The target is a peptidoglycan-binding protein from Rothia.

Target sequence: MSLENTSLSRRNLLRAGALGVPAAGVLAFGSTLVTATSANAISADGWWGEETTAGFQRFMIAVTGTSLEVDGVISGQDAVMQTWCPGIVGGWEWVPYYQATGSPTINCMHKWLGNKATDGKFSPTDIAALQKHYGVSVDGSLDGPSQTIMALQNEINQWVG

Starting minibinder: SDEKVIINVLKYVIYRFIVHGFSEDTISRLKSYLNSGDYESFINFFREQVKGREDAKDLVETLDILLEL

Predicted structure:
């Protein structure tokens, strides 16, 4: 019983710490956004898990208008990409290169960020585009924890949280 | 930095050449350009290697994205 309570307390403290980070470029004065208390809010801790994938899928529907299943899984991704993504710890299906068929979720990401690729496959160029979008250091890697992932999680919560 | 993102993307390009079965000589030249920081030669050689190859369409798309960075 105490272990579960301790875990929840640290999780809540991490969420409280993230609340002080203003949304990039839009809310320079308005950094005091009310904490999202909705059932759809996700952790904003810089680690991409299944919760982040489901939130991202909802976010992609909201900003691209594309019909997309919210199943918490980014399918068909080349396992080598884990080398560039230490901050991704769940919500992705990693397969050998020859089985990587892509994901409609990544096609939505491409549409959102202006990447013309339609293969549904995530690459370091997508990481760089995310980093540029959030105004963080652009290096083509999602470290663990990642400022880029945390910024994305915060934007997801603002749109669909 | 811009140079860090270039290096990470070009490492991924080399991986893509390996899995597409390009020759060891081709891979070694790409690695040499990357290691020497000669990114212009890397990109020019990359373009030459994928030109006209039907089985390298996804590499051409990767090149186009890289050039926009």
């Amino acid at each position: 019983m105490s272990l579960e309570n301790t875990s929840l307390s640290r999780r809540n403290l991490l969420r409280a710490g993230a609340l002080g980070v203003p949304a990039a470029g839009v809310l320079a004065f308005g950094s005091t956004l009310v904490t999202a208390t909705s059932a759809n809010a996700i952790s904003a801790d810089g680690w991409w898990g299944e919760e982040t994938t489901a939130g991202f899928q909802r976010f992609m529907i909201a900003v691209t208008g594309t019909s997309l299943e919210v199943d918490g899984v980014i399918s068909g991704q080349d396992a080598v990409m884990q080398t560039w993504c230490p901050g991704i710890v769940g919500g992705w299906e990693w397969v050998p290169y020859y089985q990587a068929t892509g994901s409609p979720t990544i096609n939505c990401m491409h549409k959102w960020l202006g990447n013309k690729a339609t293969d549904g496959k995530f690459s370091p160029t997508d990481i760089a585009a995310l980093q540029k979008h959030y105004g963080v250091s652009v290096d083509g890697s999602l470290d663990g924890p990642s400022q880029t992932i945390m910024a994305l999680q915060n934007e997801i919560n603002q749109w669909v949280g | 930095s811009d140079e860090k993102v270039i290096i990470n993307v070009l490492k991924y390009v080399i991986y893509r050449f390996i899995v597409h079965g390009f020759s060891e000589d081709t891979i070694s030249r790409l690695k040499s350009y990357l290691n020497s920081g000669d990114y212009e030669s890397f990109i020019n050689f990359f373009r030459e290697q994928v030109k006209g190859r039907e089985d390298a369409k996804d590499l051409v798309e990767t090149l186009d994205i890289l050039l926009e960075l």

Every structure and binding effect here comes from a prediction model, not from laboratory measurement.

## Step 1: N8Y+R16Y

With N8Y+R16Y, the complex is predicted to be far looser than with the starting binder, our working design. The binder's Asn8, on helix 1, hydrogen-bonds to the target's Trp84 and the backbone of Asp139, while binder Arg16 only grazes target Tyr97. The variant cannot be placed reliably. Tyrosine may be too bulky at position 8, but we cannot separate the two mutations.

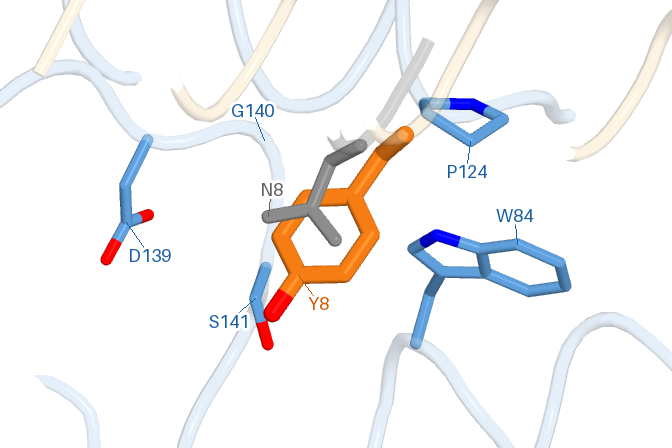
N8Y overlaid on the earlier pose, with the old side chain gray, the new one orange, and target residues including Trp84 and Asp139 blue. In every panel, a dashed line is a polar contact in that particular model; the description keeps to bonds found in a majority of the models.

## Step 2: K4F+E61K

Given K4F+E61K, we expect binding to fall short of the working design. Phenylalanine rests against the target's Asp139 as lysine did, but offers that acid no positive charge. On helix 4, the binder's Glu61 sat near the like-charged target Asp119, and its replacement finds no lasting partner. Either mutation could be responsible.

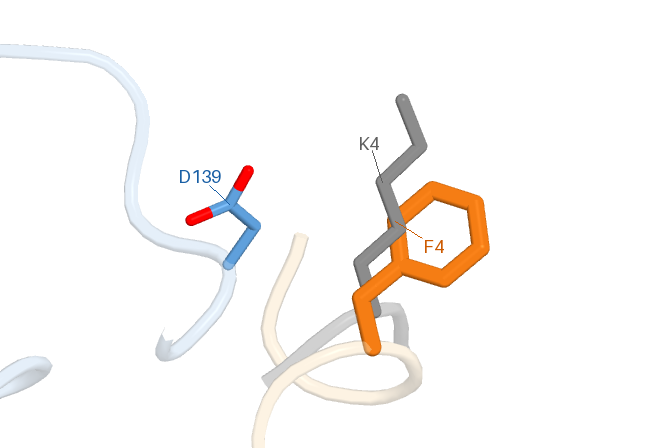
K4F beside the target's Asp139.

## Step 3: H20M

H20M is predicted to enhance affinity greatly. Histidine at this helix 1 position hardly reached the target's Tyr97; methionine settles against it, plausibly because a flexible, nonpolar chain suits an aromatic ring. Elsewhere, the binder's Tyr12 gains a hydrogen bond to target Asp78 and its Tyr15 meets target Trp84, although its Val9 loses contacts. We carry H20M forward.

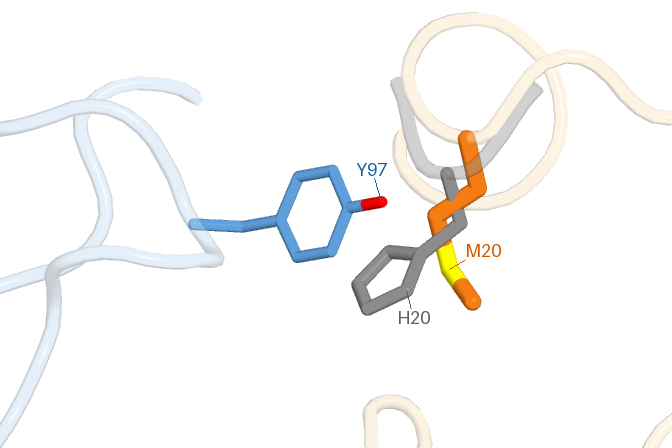
H20M beside the target's Tyr97, with the old binder overlaid on the new pose.

## Step 4: K11R+L66D

The modelled complex bearing K11R+L66D is much looser than with the working design. Position 11 only brushes the target's Trp84 either way. The binder's Asp66, on helix 4, adds hydrogen bonds to target Ser123 and Thr125, but the binder's N-terminal end loses contacts with target Ala128, Val138 and Asp139. Perhaps trading leucine for a charge shifts how the helices sit.

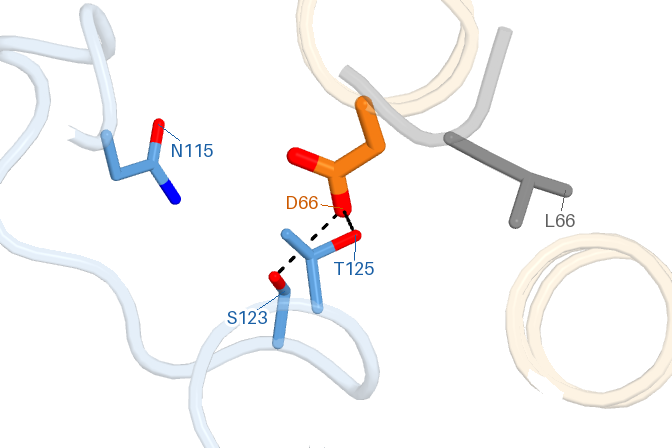
L66D with the target's Asn115, Ser123 and Thr125.

## Step 5: N8M+R16W

With N8M+R16W, binding is expected to fall far below the working design. In that design, the binder's Arg16 forms a salt bridge with target Asp78 and lies against Val80 and Tyr97. Tryptophan lacks that charge, and methionine lacks the hydrogen-bonding amide of binder Asn8. No dependable pose emerges, and either loss might explain it.

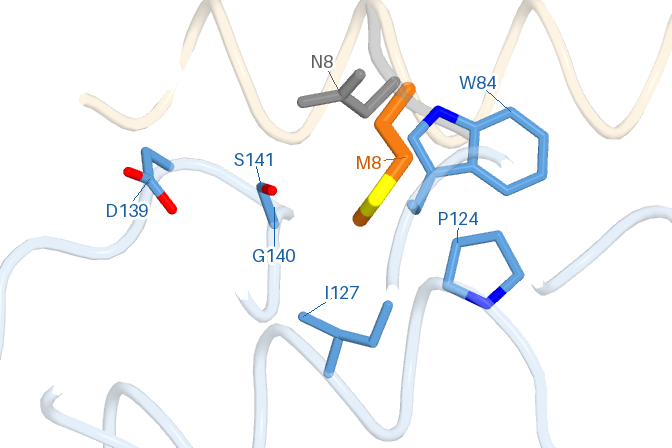
N8M among the target's Trp84, Pro124 and Asp139.

## Step 6: E61N

E61N is computed to be affinity-neutral. Glutamate leaned on the target's Ala117, whereas asparagine hydrogen-bonds to its Asn115. The binder's Val9 regains contacts while its Ser1, Val19 and Ile65 lose some, so the changes may cancel. The working design stays.

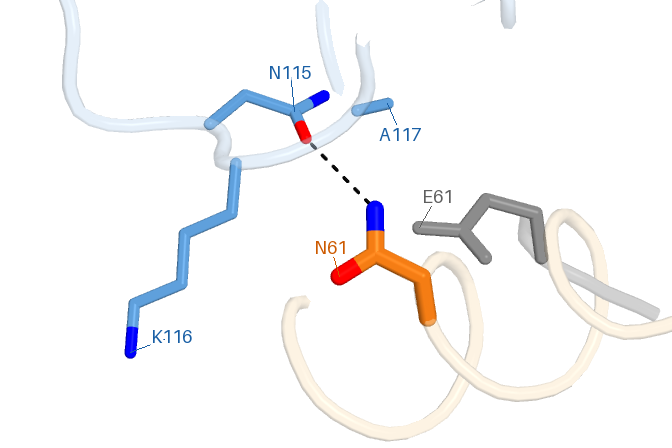
E61N near the target's Asn115 and Ala117.

## Step 7: I65T

The complex bearing I65T is predicted to be about as tight as with the working design. Isoleucine, on helix 4, touched the target's Ala117 and Thr125; threonine keeps Thr125 and hydrogen-bonds to Asn115. This partly polar patch seems to accept either, and we retain isoleucine.

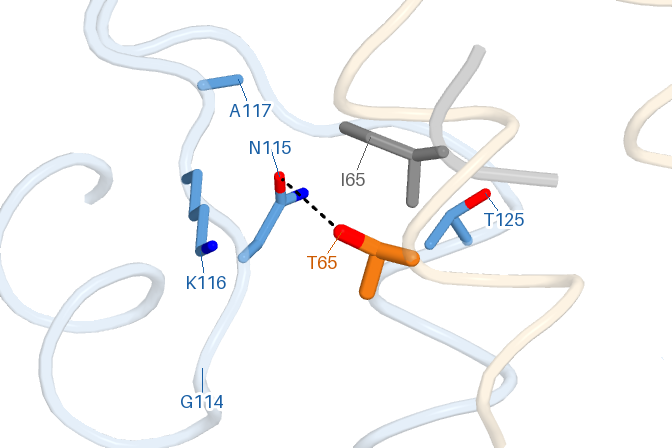
I65T with the target's Asn115, Ala117 and Thr125.

## Step 8: K4M+L69I

Given K4M+L69I, the variant is expected to equal the working design in binding. Methionine lies against the target's Asp139 as lysine did, suggesting that the charge is dispensable. The binder's last residue only skims target Lys132 in either form. Neither mutation is kept.

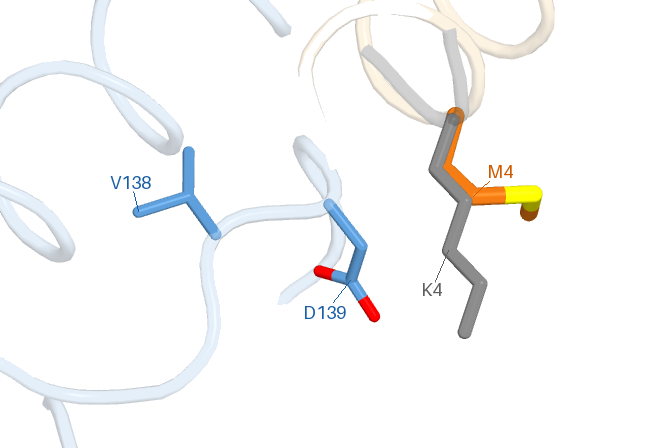
K4M beside the target's Val138 and Asp139.

## Step 9: D55Y

D55Y leaves predicted affinity about the same and is not kept. In a binder loop, aspartate touched and hydrogen-bonded to the target's Tyr97. Tyrosine gives up the bond but lies against both Tyr97 and Tyr98, apparently an even trade.

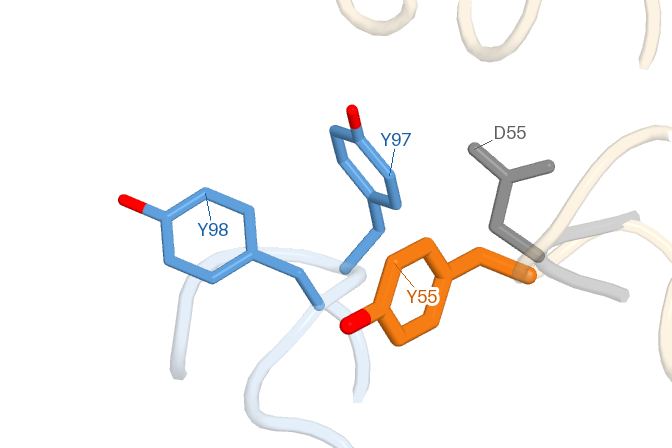
D55Y with the target's Tyr97 and Tyr98.

## Step 10: Y12K+M20F

With Y12K+M20F, the modelled complex is far looser than with the working design. The binder's Tyr12 nestled among the target's Val80, Met81, Trp84 and Pro124, a nonpolar patch that probably suits lysine poorly. Phenylalanine may also fit target Tyr97 less well than methionine. Without a trustworthy pose, we cannot apportion the damage.

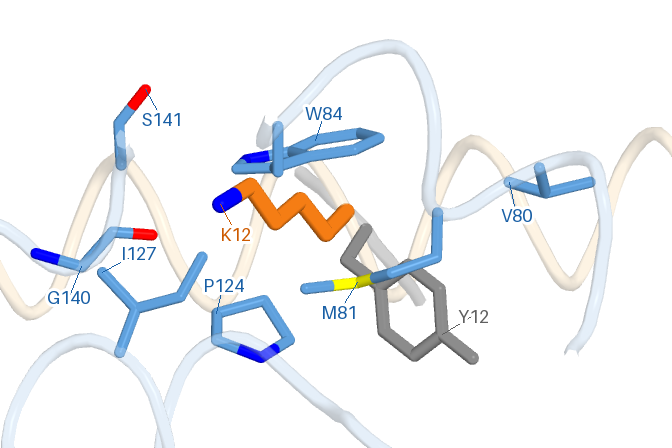
Y12K overlaid on the earlier pose, among the target's Val80, Met81, Trp84 and Pro124.

## Step 11: R16Y

Given R16Y alone, we expect binding to fall well short of the working design. Tyrosine still meets the target's Tyr97, but leaves Val80 and replaces the salt bridge to Asp78 with a hydrogen bond. The binder's Tyr12 also cedes its Asp78 bond to neighbouring Tyr15. Arginine's charge and reach both seem valuable here.

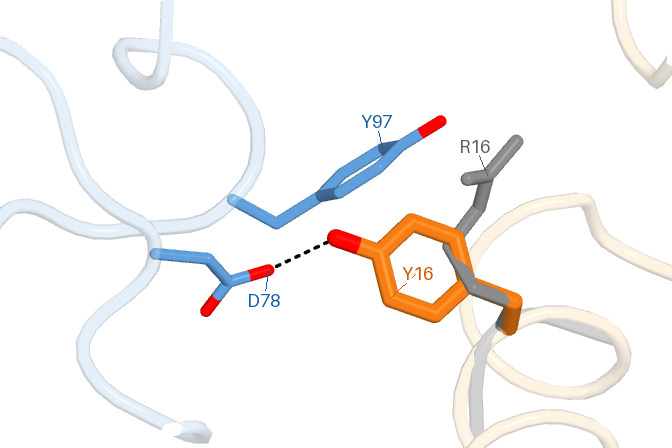
R16Y with the target's Asp78 and Tyr97, the old binder overlaid on the new pose.

## Step 12: Y12F+Y39F

Y12F+Y39F is predicted to be affinity-neutral and is not adopted. The binder's Phe12 cannot hydrogen-bond to target Asp78 but keeps the same nonpolar neighbours, suggesting that the ring matters more than the hydroxyl. Position 39, on helix 3, makes no lasting target contact either way.

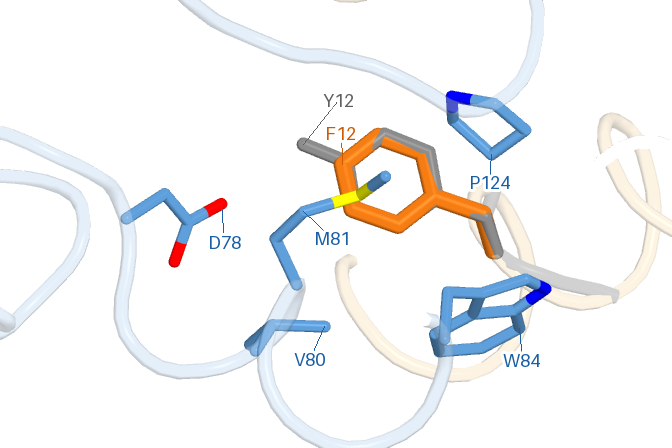
Y12F among the target's Asp78, Val80, Met81, Trp84 and Pro124.

## Step 13: M20L

The complex bearing M20L is predicted to be much looser than with the working design. Leucine scarcely reaches the target's Tyr97, and the binder's Tyr12 loses its hold on target Asp78 and Val80, much as with histidine at position 20. Being nonpolar is apparently not enough; methionine's longer, unbranched chain may be what fits.

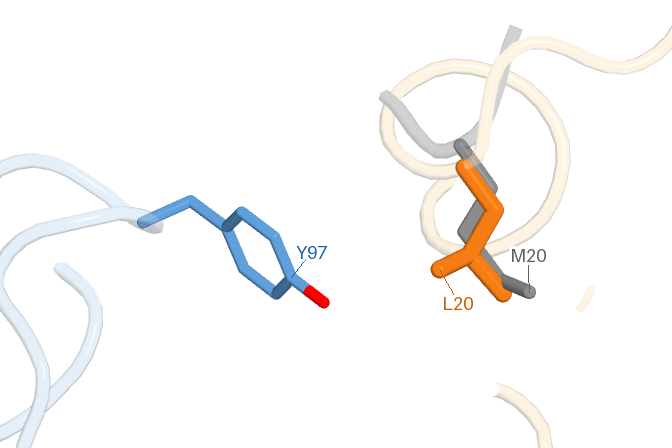
M20L beside the target's Tyr97, with the old binder overlaid on the new pose.

## Step 14: S1Y

With S1Y, binding is expected to trail the working design by a wide margin. The binder's Ser1 made a backbone-to-backbone hydrogen bond with target Val138; tyrosine instead rests on target Ala128, and binder Ile65 leaves target Thr125. That bond also vanished harmlessly in step 6, so its loss alone does not explain the result.

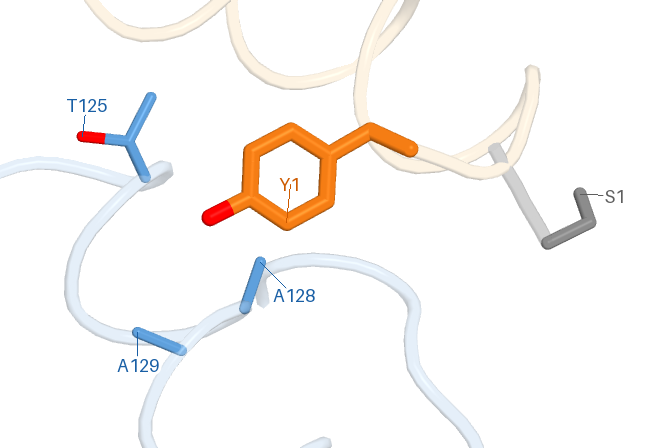
S1Y near the target's Thr125, Ala128 and Ala129, with the old binder overlaid on the new pose.

## Step 15: Y15K+L63I

Y15K+L63I is computed to enhance affinity. On helix 1, lysine preserves tyrosine's contacts with the target's Val80 and Trp84 and adds a hydrogen bond to Thr83, as suits a hydrocarbon stem with a polar tip. Position 63 has no stable target contact before or after, though nearby binder Glu61 gains a bond to the backbone of target Thr118. We cannot divide the credit, and both mutations join the working design.

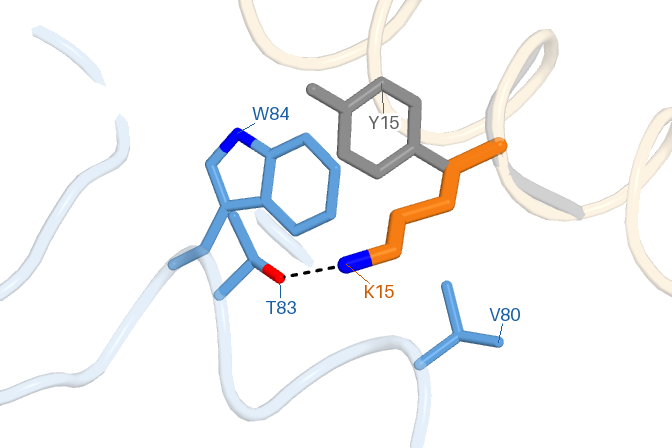
Y15K with the target's Val80, Thr83 and Trp84.

## Step 16: V9I

With V9I, the modelled complex is looser than with the working design. Valine, on helix 1, touched the target's Pro124; isoleucine also reaches Thr125, but binder Glu61 loses its bond to target Thr118. The extra bulk may nudge helix 4 out of place.

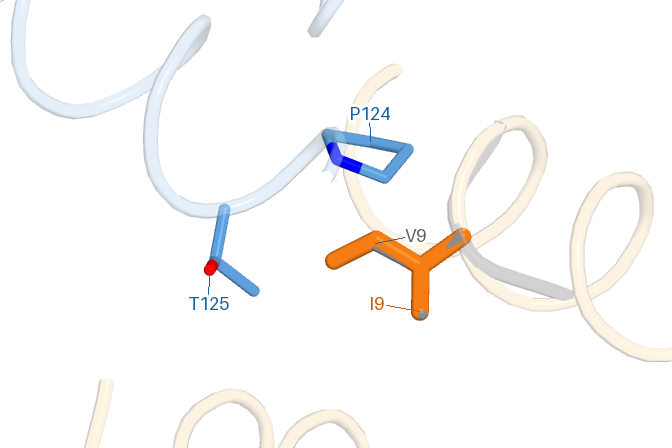
V9I beside the target's Pro124 and Thr125.

## Step 17: E61N+I65A

Given E61N+I65A, the variant is expected to surpass the working design in binding. The binder's Asn61 gives up the bond to target Thr118 but replaces a like-charge encounter with Asp119 by a hydrogen bond. Its Ala65 largely withdraws from the target, while its Thr62 gains hydrogen bonds to target Ser123 and Thr125. E61N alone was neutral on an earlier design, so the benefit may depend on room made by alanine, or on step 15's mutations. We keep both changes.

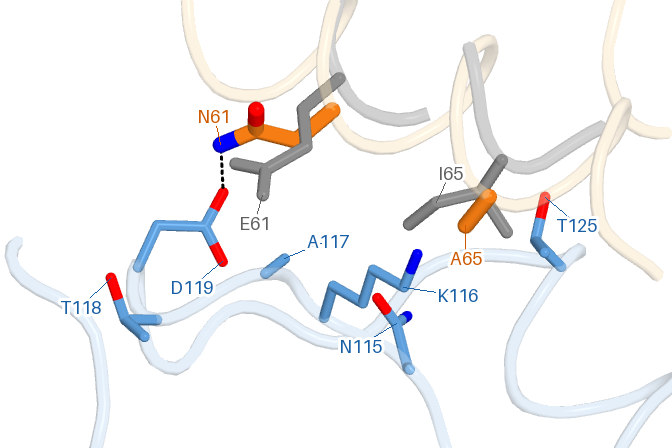
E61N+I65A with the target's Asn115, Ala117, Thr118, Asp119 and Thr125.

## What the predictions favor

The best design overall carries Y15K+H20M+E61N+L63I+I65A and is predicted to bind far better than the start.

Final sequence: SDEKVIINVLKYVIKRFIVMGFSEDTISRLKSYLNSGDYESFINFFREQVKGREDAKDLVNTIDALLEL

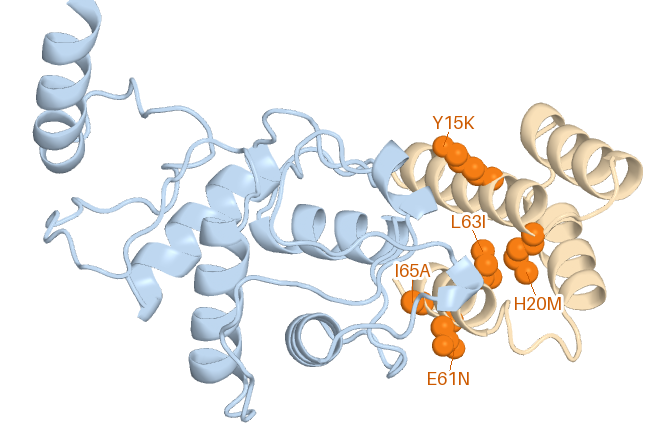
The whole final complex, with the target pale blue, the binder pale orange, and side chains that differ from the start as orange spheres.

The predictions favor an interface carried mainly by the binder's helix 1: methionine at 20 against target Tyr97, arginine at 16 pairing with target Asp78, and an aromatic ring at 12 in the patch around target Met81 and Trp84. They also support a hydrogen-bonding asparagine at 8 and lysine at 15 alongside Ile63, although positions 8, 12 and 15 were only changed in pairs. On helix 4, they favor a neutral hydrogen-bonding side chain at 61 together with a small one at 65.

They argue against tyrosine at 1 or 16, leucine or histidine at 20, and enlarging valine to isoleucine at 9. Judging from paired mutations, charges at 12 and 66 and bulkier residues at 8 are also best avoided.